Shaping a nanobody interface on a calcium-binding protein from Bacillaceae

A tryptophan in a surface loop is the most distinctive residue of the site considered here, on a calcium-binding protein from Bacillaceae. Its broad indole ring lies near acidic side chains and a patch of aromatic and aliphatic ones. The binder is a nanobody (VHH) of 117 residues. Every structure and binding outcome below is a computational prediction, and none has been measured in an experiment.

The target sequence is: MLNITKDLTDEFDIGRNWISIIQESVTFPFKAEVGDWQEWGSPVQEGDQVKVHRIDDFYDNLYGLIVNTRLGRKKYHLPLVDLEPIDLSKEQAAVIDDYKVWFSNR

The starting nanobody is: EVQLVESGGGLVQPGGSLRLSCAASGGTISNADIGWFRQAPGKEREFVAAINRIFGYIAYADSVKGRFTISADNSKNTAYLQMNSLKPEDTAVYYCAKKTSRNSADWGQGTLVTVSS

Backbone model:
Amino acid sequence: MLNITKDLTDEFDIGRNWISIIQESVTFPFKAEVGDWQEWGSPVQEGDQVKVHRIDDFYDNLYGLIVNTRLGRKKYHLPLVDLEPIDLSKEQAAVIDDYKVWFSNR
Amino acid sequence: EVQLVESGGGLVQPGGSLRLSCAASGGTISNADIGWFRQAPGKEREFVAAINRIFGYIAYADSVKGRFTISADNSKNTAYLQMNSLKPEDTAVYYCAKKTSRNSADWGQGTLVTVSS
């Protein structure tokens, strides 16, 4: 029987564990495409291709894991959940997808 | 759920200024994603300005750049929209909002701004 008293602490612990998993499993930098991201006044657009350089060492309850990216010469912090990897191995891309599935169901 | 109450709207002549306030209660706006939107009669609600805490930017609609300034005072749990050089096309009900998820926000009730000559 799952303990239903688990809450935000478990979510943050699991989210932070994903940082370690991704850093150990995924080769940086990698290329990704911005998905249907719709932040208020966002400086990036769906379809933009970015180079993902690293993952930040923190987890946000609205946006999840945040990555440091470049679009040309400009630097942006973007939610990993909004990015579709385009040059990762099938196995590395699957790690990102597993994170996204967890985040969607968290 | 945060309760947001806008104030500071009114009637003003073109070229005038107003400062809108968005007071929060039942929750904090510190380090929150806060936006101002407006809706003119017969039009869809449109983006005016936002502070995004995660991505570290302040953004403005092109139609208000250089004239409007968004800010927040965490000690008063209040966000502001300073509106200068007002034009008749700025006439609208102005709303503040605080994000609660990627697809939802808490919204205020709005405050009417009328700019007429």
């Amino acid at each position: 029987m799952l303990n239903i008293t688990k809450d935000l602490t478990d979510e943050f612990d699991i989210g932070r564990n994903w940082i370690s998993i991704i850093q150990e499993s995924v080769t940086f930098p990698f290329k990704a495409e911005v998905g249907d991201w719709q932040e208020w006044g966002s400086p990036v657009q769906e379809g933009d291709q970015v180079k993902v350089h690293r993952i930040d060492d923190f987890y946000d309850n609205l946006y999840g894991l945040i990555v440091n990216t470049r679009l040309g010469r400009k630097k942006y912090h973007l939610p990993l959940v909004d990015l579709e990897p385009i040059d990762l191995s099938k196995e590395q891309a699957a790690v990102i997808d597993d994170y996204k599935v967890w985040f969607s169901n968290r | 759920e945060v309760q947001l109450v806008e104030s500071g709207g009114g009637l003003v002549q073109p070229g005038g200024s107003l400062r809108l306030s968005c007071a929060a209660s039942g929750g904090t706006i510190s380090n929150a994603d806060i936006g101002w939107f407006r809706q003119a009669p017969g039009k869809e609600r449109e983006f005016v300005a936002a502070i995004n805490r995660i991505f570290g930017y302040i953004a403005y609609a092109d139609s208000v750049k250089g004239r409007f300034t968004i800010s927040a005072d965490n000690s008063k749990n209040t966000a502001y929209l300073q509106m200068n050089s007002l034009k008749p096309e700025d006439t609208a009900v102005y709303y503040c909002a605080k994000k609660t998820s990627r697809n939802s926000a808490d919204w205020g009730q709005g405050t009417l701004v009328t700019v007429s000559s």

Residues are numbered sequentially along each chain, without an antibody numbering scheme. In the starting model the target tryptophan, W40, is surrounded by binder residues F37 and F47 of the framework, A50 of CDR2, and A97, K99 and A105 of CDR3. Binder I54 and F55 cover the patch around target Y63 and I66, while binder K99 and R102 form salt bridges with target E39. Each candidate is made from, and compared with, the best design so far, called the working design.

The first candidate, G56R/N103R, is predicted to bind more tightly than the start. Neither original residue holds a lasting contact with the target. In CDR2, R56 now lies against target H77 and hydrogen-bonds to it, while in CDR3, R103 forms a salt bridge with target D36. Long cationic side chains plausibly suit the rim of this acidic site, although the gain cannot be divided between them. Both replacements enter the working design.

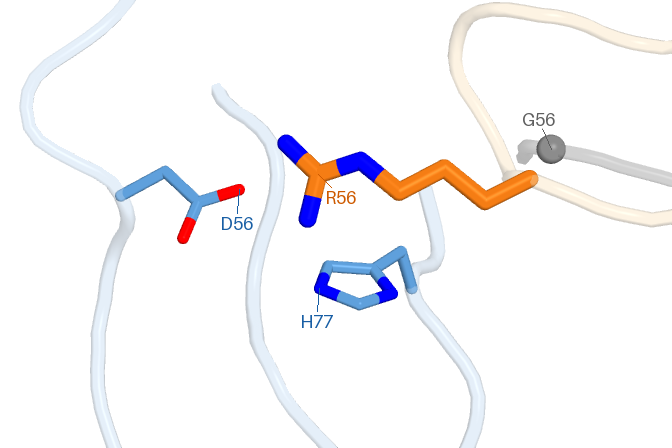
G56R beside target D56 and H77, with the old side chain in gray, the new one in orange and target residues in blue. Throughout, dashed lines are the polar contacts of just the one model drawn; the description keeps to bonds found in a majority of the models.

K99N/S101Y/R102Y, all in CDR3, is predicted to diminish binding. N99 stays against target W40 but reduces the salt bridge with E39 to a hydrogen bond, and Y102 gives up the arginine's bridges to target E39 and D82 without finding another partner. Y101 gains contact with target L62 and a hydrogen bond to R106, while binder D33 loses its bond to target Y63. The new contacts apparently fail to repay the lost ones.

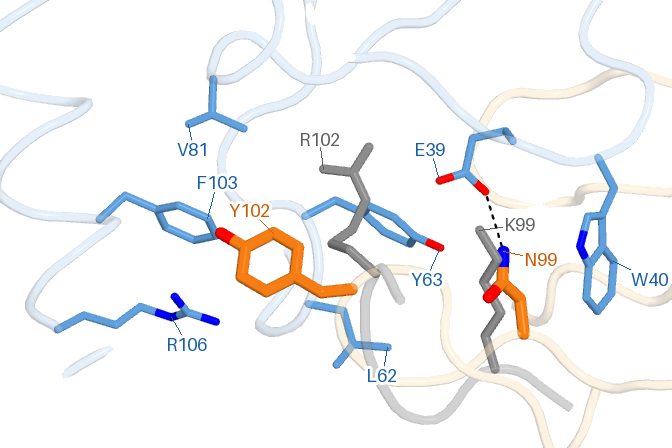
R102Y and K99N with target E39, W40, L62 and Y63 among the surrounding residues.

The CDR2 pair I54L/A59D is computed to be unfavorable. L54 retains the contacts with target F58, Y63 and I66 and adds D60. D59 remains against target G41 and hydrogen-bonds to the backbone of S42, which binder Y57 no longer touches. These contacts do not readily explain the result, though an added carboxylate may be costly near an acidic surface.

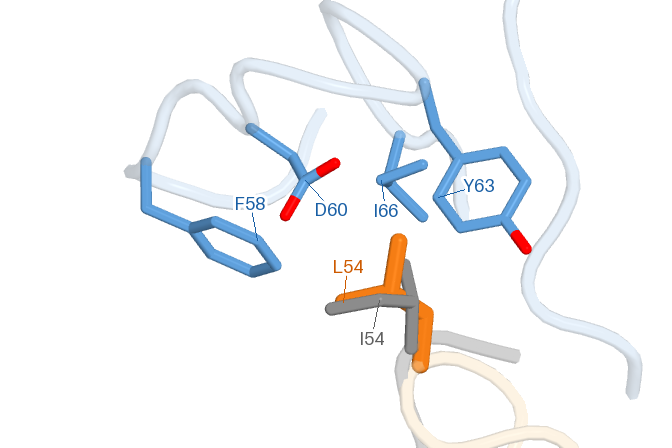
I54L beside target F58, D60, Y63 and I66.

With I54F/K99R, the nanobody is predicted to bind much more weakly. F54 meets the same target residues as the isoleucine, plus D60. R99 stays on target W40 but trades the E39 salt bridge for a hydrogen bond to the backbone of Q38. Elsewhere, binder R56 leaves target H77 and binder R102 loses its bridge to E39, suggesting that one or both larger side chains displace their neighbors.

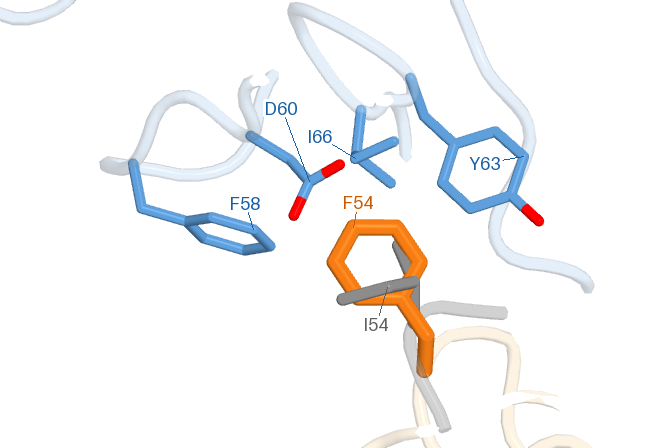
I54F with target F58, D60, Y63 and I66.

R56L/R102I/R103K is predicted to weaken binding. K103 preserves the salt bridge to target D36, but L56 only grazes target H77, and I102 keeps contact with target Y63 while losing L62, E39 and D82. Aliphatic side chains cannot reproduce the polar bonds of a guanidinium group, so the cost probably lies at 56, 102 or both.

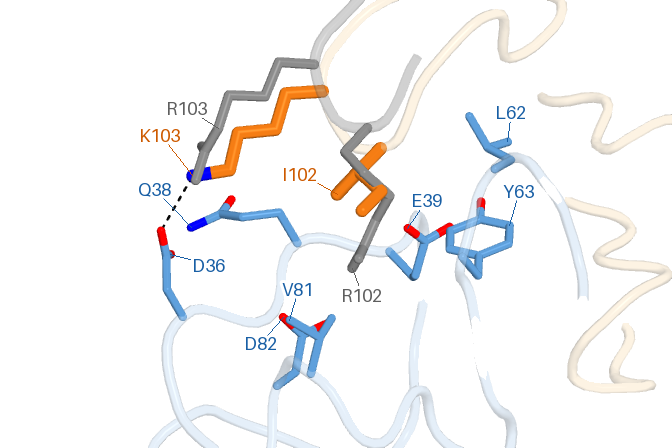
R102I and R103K with target D36, E39, Y63 and D82 among the residues drawn.

The single replacement R102F is computed to be unfavorable. The phenyl ring rests against target V81 and F103, abandoning the arginine's contacts with L62 and Y63 and its salt bridges to E39 and D82. This candidate isolates position 102, and it suggests that a hydrophobic contact is a poor substitute for a positive charge between carboxylates.

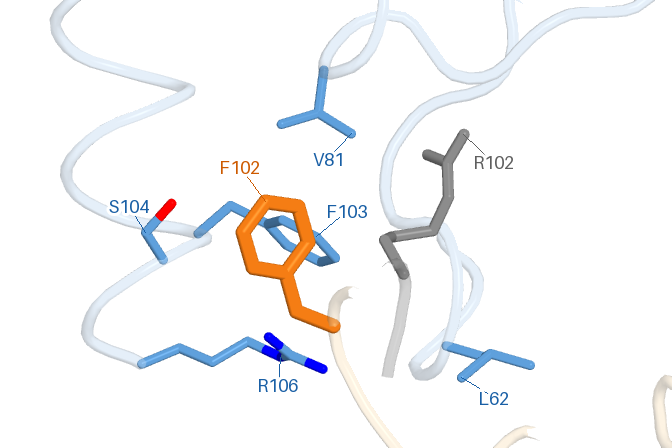
R102F near target L62, V81 and F103, with the old binder laid onto the new pose.

F55N, in CDR2, is predicted to diminish binding. The phenylalanine touches target W37, E39, Y63, H77 and P79, whereas the asparagine only hydrogen-bonds to E39 and leans on H77. Binder R53 gains a salt bridge to target D60, but binder Y57 loses its hydrogen bond to the W40 backbone. A small amide probably leaves this largely nonpolar pocket underfilled.

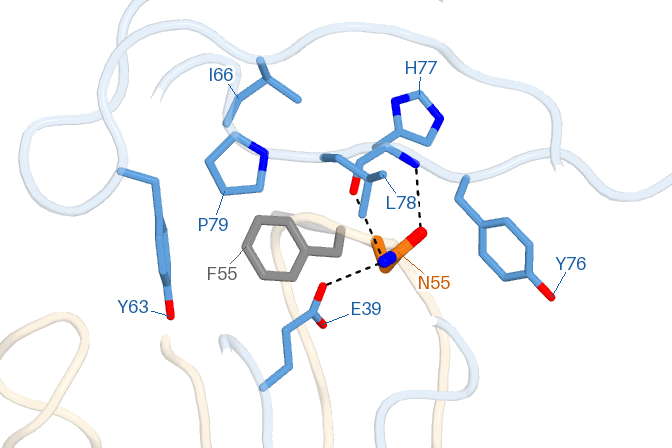
F55N among target E39, Y63, I66, H77 and P79.

For I34F/K98I, the prediction is weaker binding. These positions, in CDR1 and CDR3, make only glancing contact with target W40 before and after replacement. The interface offers no clear explanation, and the cost may arise within the nanobody, in the way its loops are supported.

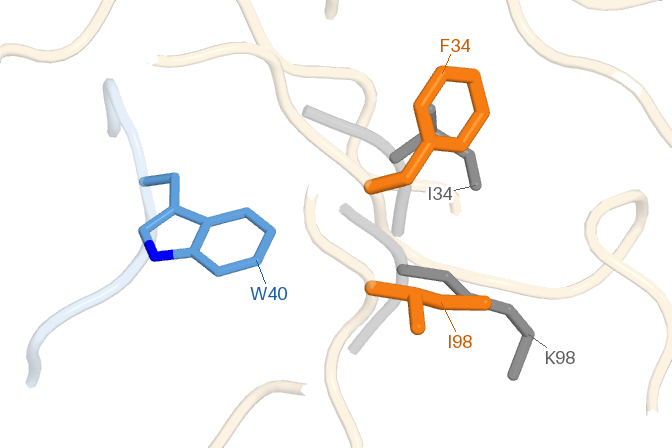
I34F and K98I near target W40.

R56Q/Y57H is computed to be unfavorable. Q56 lets go of target H77, and H57 retains target P43 but loses S42 and the hydrogen bond to the W40 backbone. Both CDR2 side chains are shorter than those they replace and seem unable to reach the same partners. A new salt bridge between binder R53 and target D60 does not make up the difference.

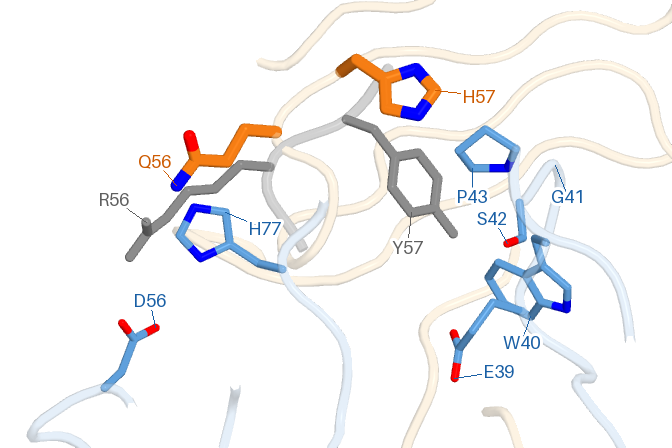
Y57H and R56Q with the target loop from E39 to P43, and target D56 and H77.

The combination F55Y/R56M/R102A is predicted to diminish binding greatly. The model cannot place this nanobody on the target with confidence, so no new contacts can be described. The replacements put a hydroxyl on the ring that occupied the pocket at target P79 and remove the arginines that held target H77, E39 and D82. Any of these changes could contribute.

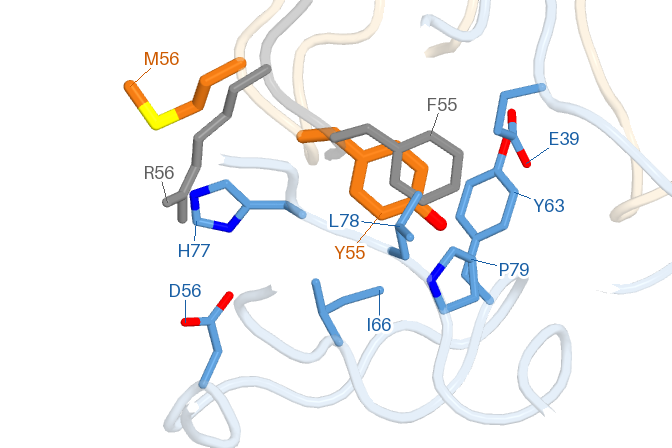
F55Y and R56M with target Y63, H77 and P79 among the residues drawn.

I54L/R102G is predicted to bind far more weakly. L54 touches target F58, D60 and Y63 but no longer I66. G102, having no side chain, loses every contact the arginine made, including the bridges to target E39 and D82, and may also loosen CDR3. That loss is a likely cause, although the leucine may share responsibility.

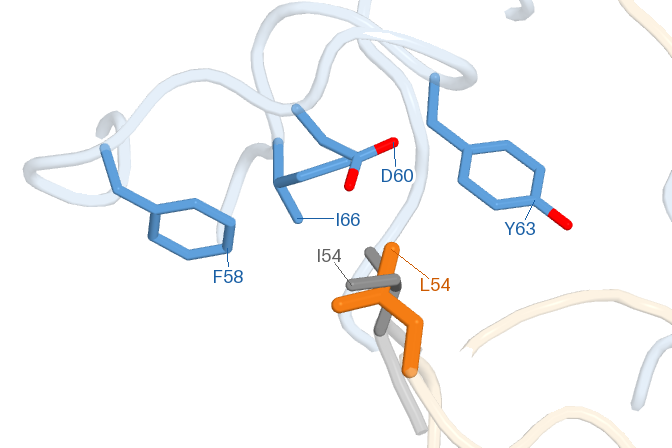
I54L near target F58, D60, Y63 and I66.

F55L is predicted to boost binding. The leucine keeps the ring's contacts with target W37, E39, Y63 and P79 and exchanges H77 for L78. Binder N52 gains a hydrogen bond to target Y63, while binder R56 loses its hydrogen bond to H77 but stays against that ring and is now seen pairing with target D56. A compact, branched hydrophobic group seems to fit the pocket better than a flat ring or an amide. L55 joins the working design.

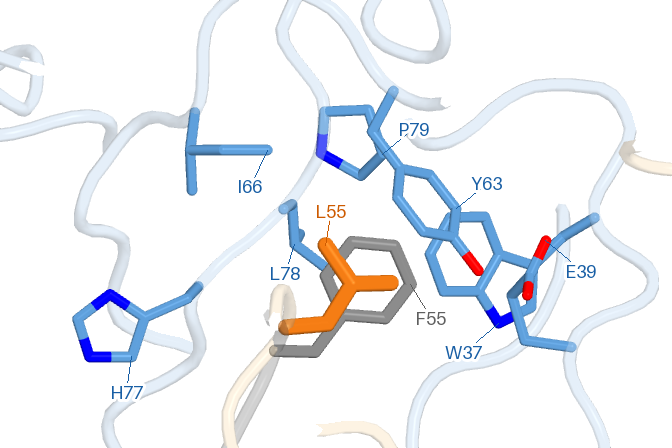
F55L among target W37, E39, Y63, I66, H77, L78 and P79.

L55S/R56Q is computed to be strongly unfavorable. S55 replaces the leucine's nonpolar contacts with a hydrogen bond to target E39, and Q56 reaches neither target D56 nor H77. The hydrogen bonds from binder N52 to target Y63 and from binder Y57 to the W40 backbone also disappear. New contacts from binder N52 and R53 apparently cannot offset an emptied pocket and a lost ion pair.

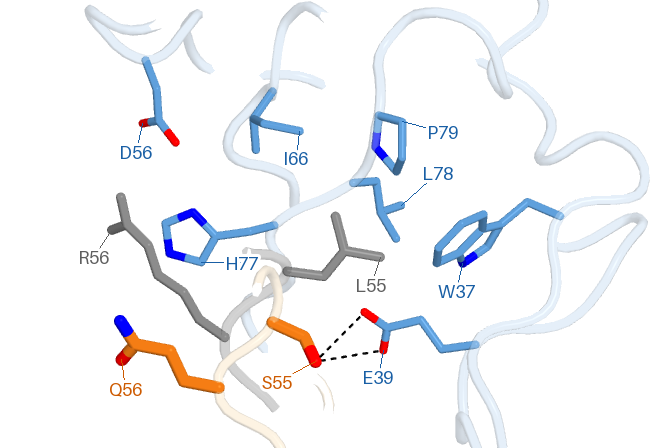
L55S and R56Q with target E39, D56, H77, L78 and P79 among the residues drawn.

With D33Q/I54V/K99E, binding is predicted to become tighter. In CDR1, D33 had hydrogen-bonded to target Y63 while lying near the like charge of E39; the neutral Q33 instead lies against target W40 and bonds to its backbone. V54 keeps target D60, Y63 and I66 but releases F58. E99 stays on W40, adds target L62 and hydrogen-bonds to Y63, at the price of turning the E39 salt bridge into a like-charge approach.

The carboxylate that bonds to target Y63 has in effect moved from binder position 33 to 99, so these replacements may depend on each other. None can be credited alone, and all three are carried forward.

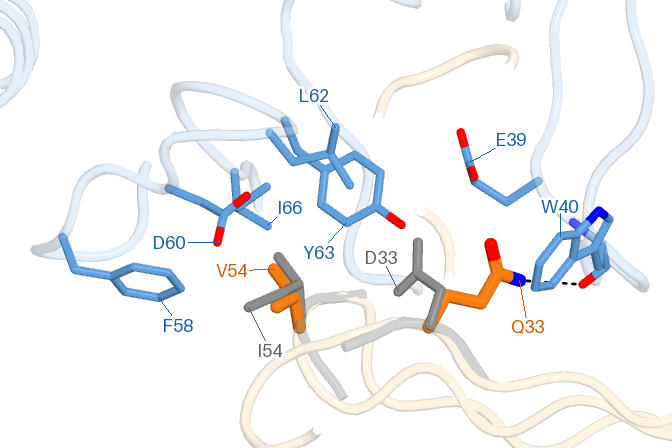
I54V and D33Q with target E39, W40, D60, Y63 and I66 among the residues drawn.

N31T leaves predicted binding essentially unchanged. Neither asparagine nor threonine at this CDR1 position engages the target, so exchanging one small polar group for another presumably matters little. The working design keeps N31.

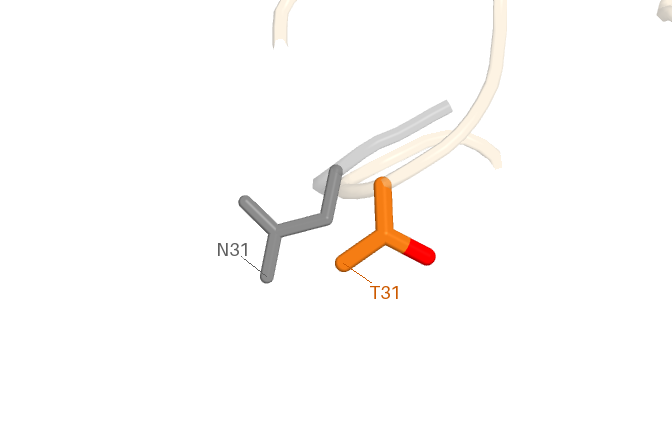
N31T, with no target residue close enough to be drawn.

I34Q/R102I is predicted to bind more weakly. Position 34 remains at the margin of target W40. R102 had lain along target W37, L62 and Y63 while bridging E39 and D82, whereas I102 only brushes E39, L62 and Y63. The isoleucine probably lacks both the reach and the charge needed, though a polar residue at 34 could also disturb the nanobody itself.

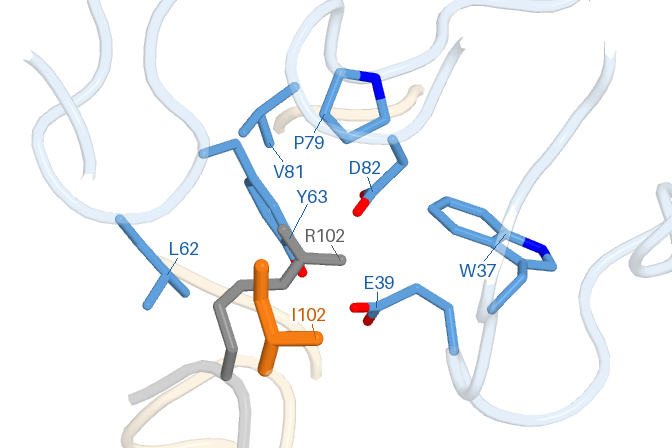
R102I with target W37, E39, L62, Y63 and D82 among the residues drawn.

N52F/Y57H/E99L is computed to be unfavorable. F52 lies against target E39 and W40, and L99 stays on W40, but both forfeit their hydrogen bonds to target Y63. H57 keeps only target P43, and it and binder Q33 no longer bond to the W40 backbone. Removing the like-charge approach to E39 does not appear to compensate for dismantling this polar network.

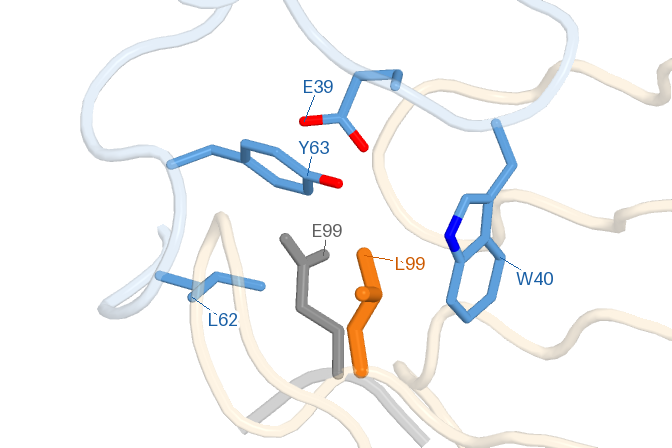
E99L beside target E39, W40, L62 and Y63.

N31T/A32G makes no appreciable difference to predicted binding. Both CDR1 positions stay clear of the target before and after replacement, which is consistent with their tolerating small changes. The pair is not adopted.

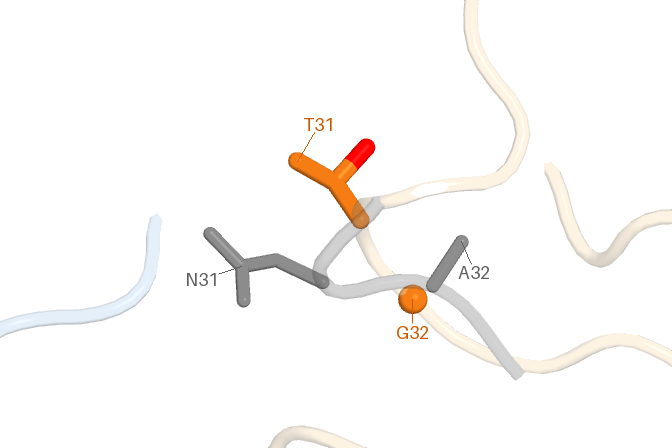
A32G and N31T, with no target residue near enough to be shown.

L55M/Y57L is predicted to diminish binding. M55 keeps target P79 but shifts from Y63, I66 and L78 toward E39 and H77. L57 touches only target P43, losing G41, S42 and the hydrogen bond to the W40 backbone, and binder Q33 gains a bond to target E39. The unbranched methionine may fill the pocket less well, and leucine has no hydroxyl to offer the target loop.

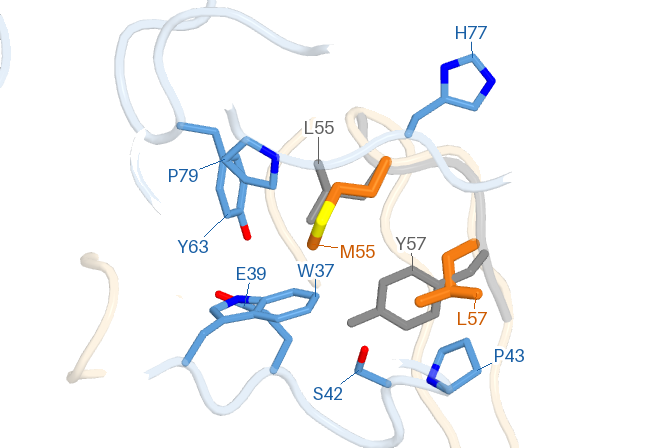
L55M and Y57L with target E39, S42, P43, Y63, H77 and P79 among the residues drawn.

The best design overall therefore carries D33Q/I54V/F55L/G56R/K99E/N103R. It is predicted to bind much more tightly than the start, and its interface is modelled with confidence.

Its sequence is: EVQLVESGGGLVQPGGSLRLSCAASGGTISNAQIGWFRQAPGKEREFVAAINRVLRYIAYADSVKGRFTISADNSKNTAYLQMNSLKPEDTAVYYCAKETSRRSADWGQGTLVTVSS

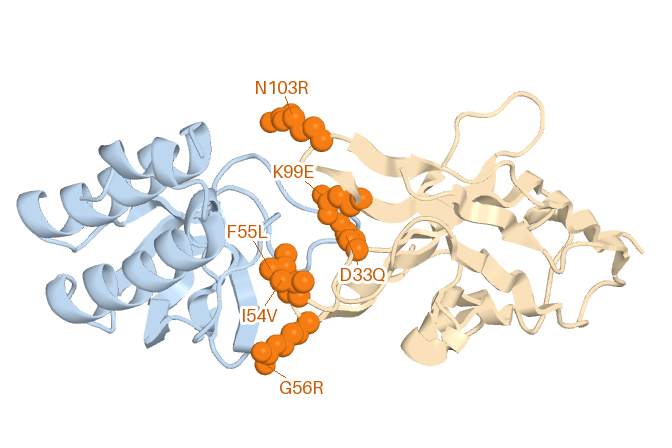
The final complex, with the target in pale blue, the binder in pale orange and side chains that differ from the start as orange spheres.

The predictions favor a binder that encloses target W40 with aromatic residues at 37 and 47 and alanines at 50, 97 and 105, an arrangement retained from the start and never varied. Binder Q33 and Y57 hydrogen-bond to the backbone of that tryptophan, and binder N52 and E99 to target Y63. Glutamate at 99 is supported only in company with Q33 and V54. On the neighboring hydrophobic patch, the favored side chains are compact and branched: leucine at 55, which is tested alone, and valine at 54, which is not.

Arginine is favored at binder position 102, between target E39 and D82, where every candidate that replaces it is predicted to bind more weakly. It is also favored at 56, beside target D56 and H77, and accompanies that gain at 103, which ends up against target W37. The predictions argue against small polar residues at 55, uncharged ones at 56 or 102, and shorter substitutes for Y57. Leucine or phenylalanine at 54 and changes at 34 also accompany predicted losses, though never in isolation, while the small changes tried at 31 and 32 appear neutral.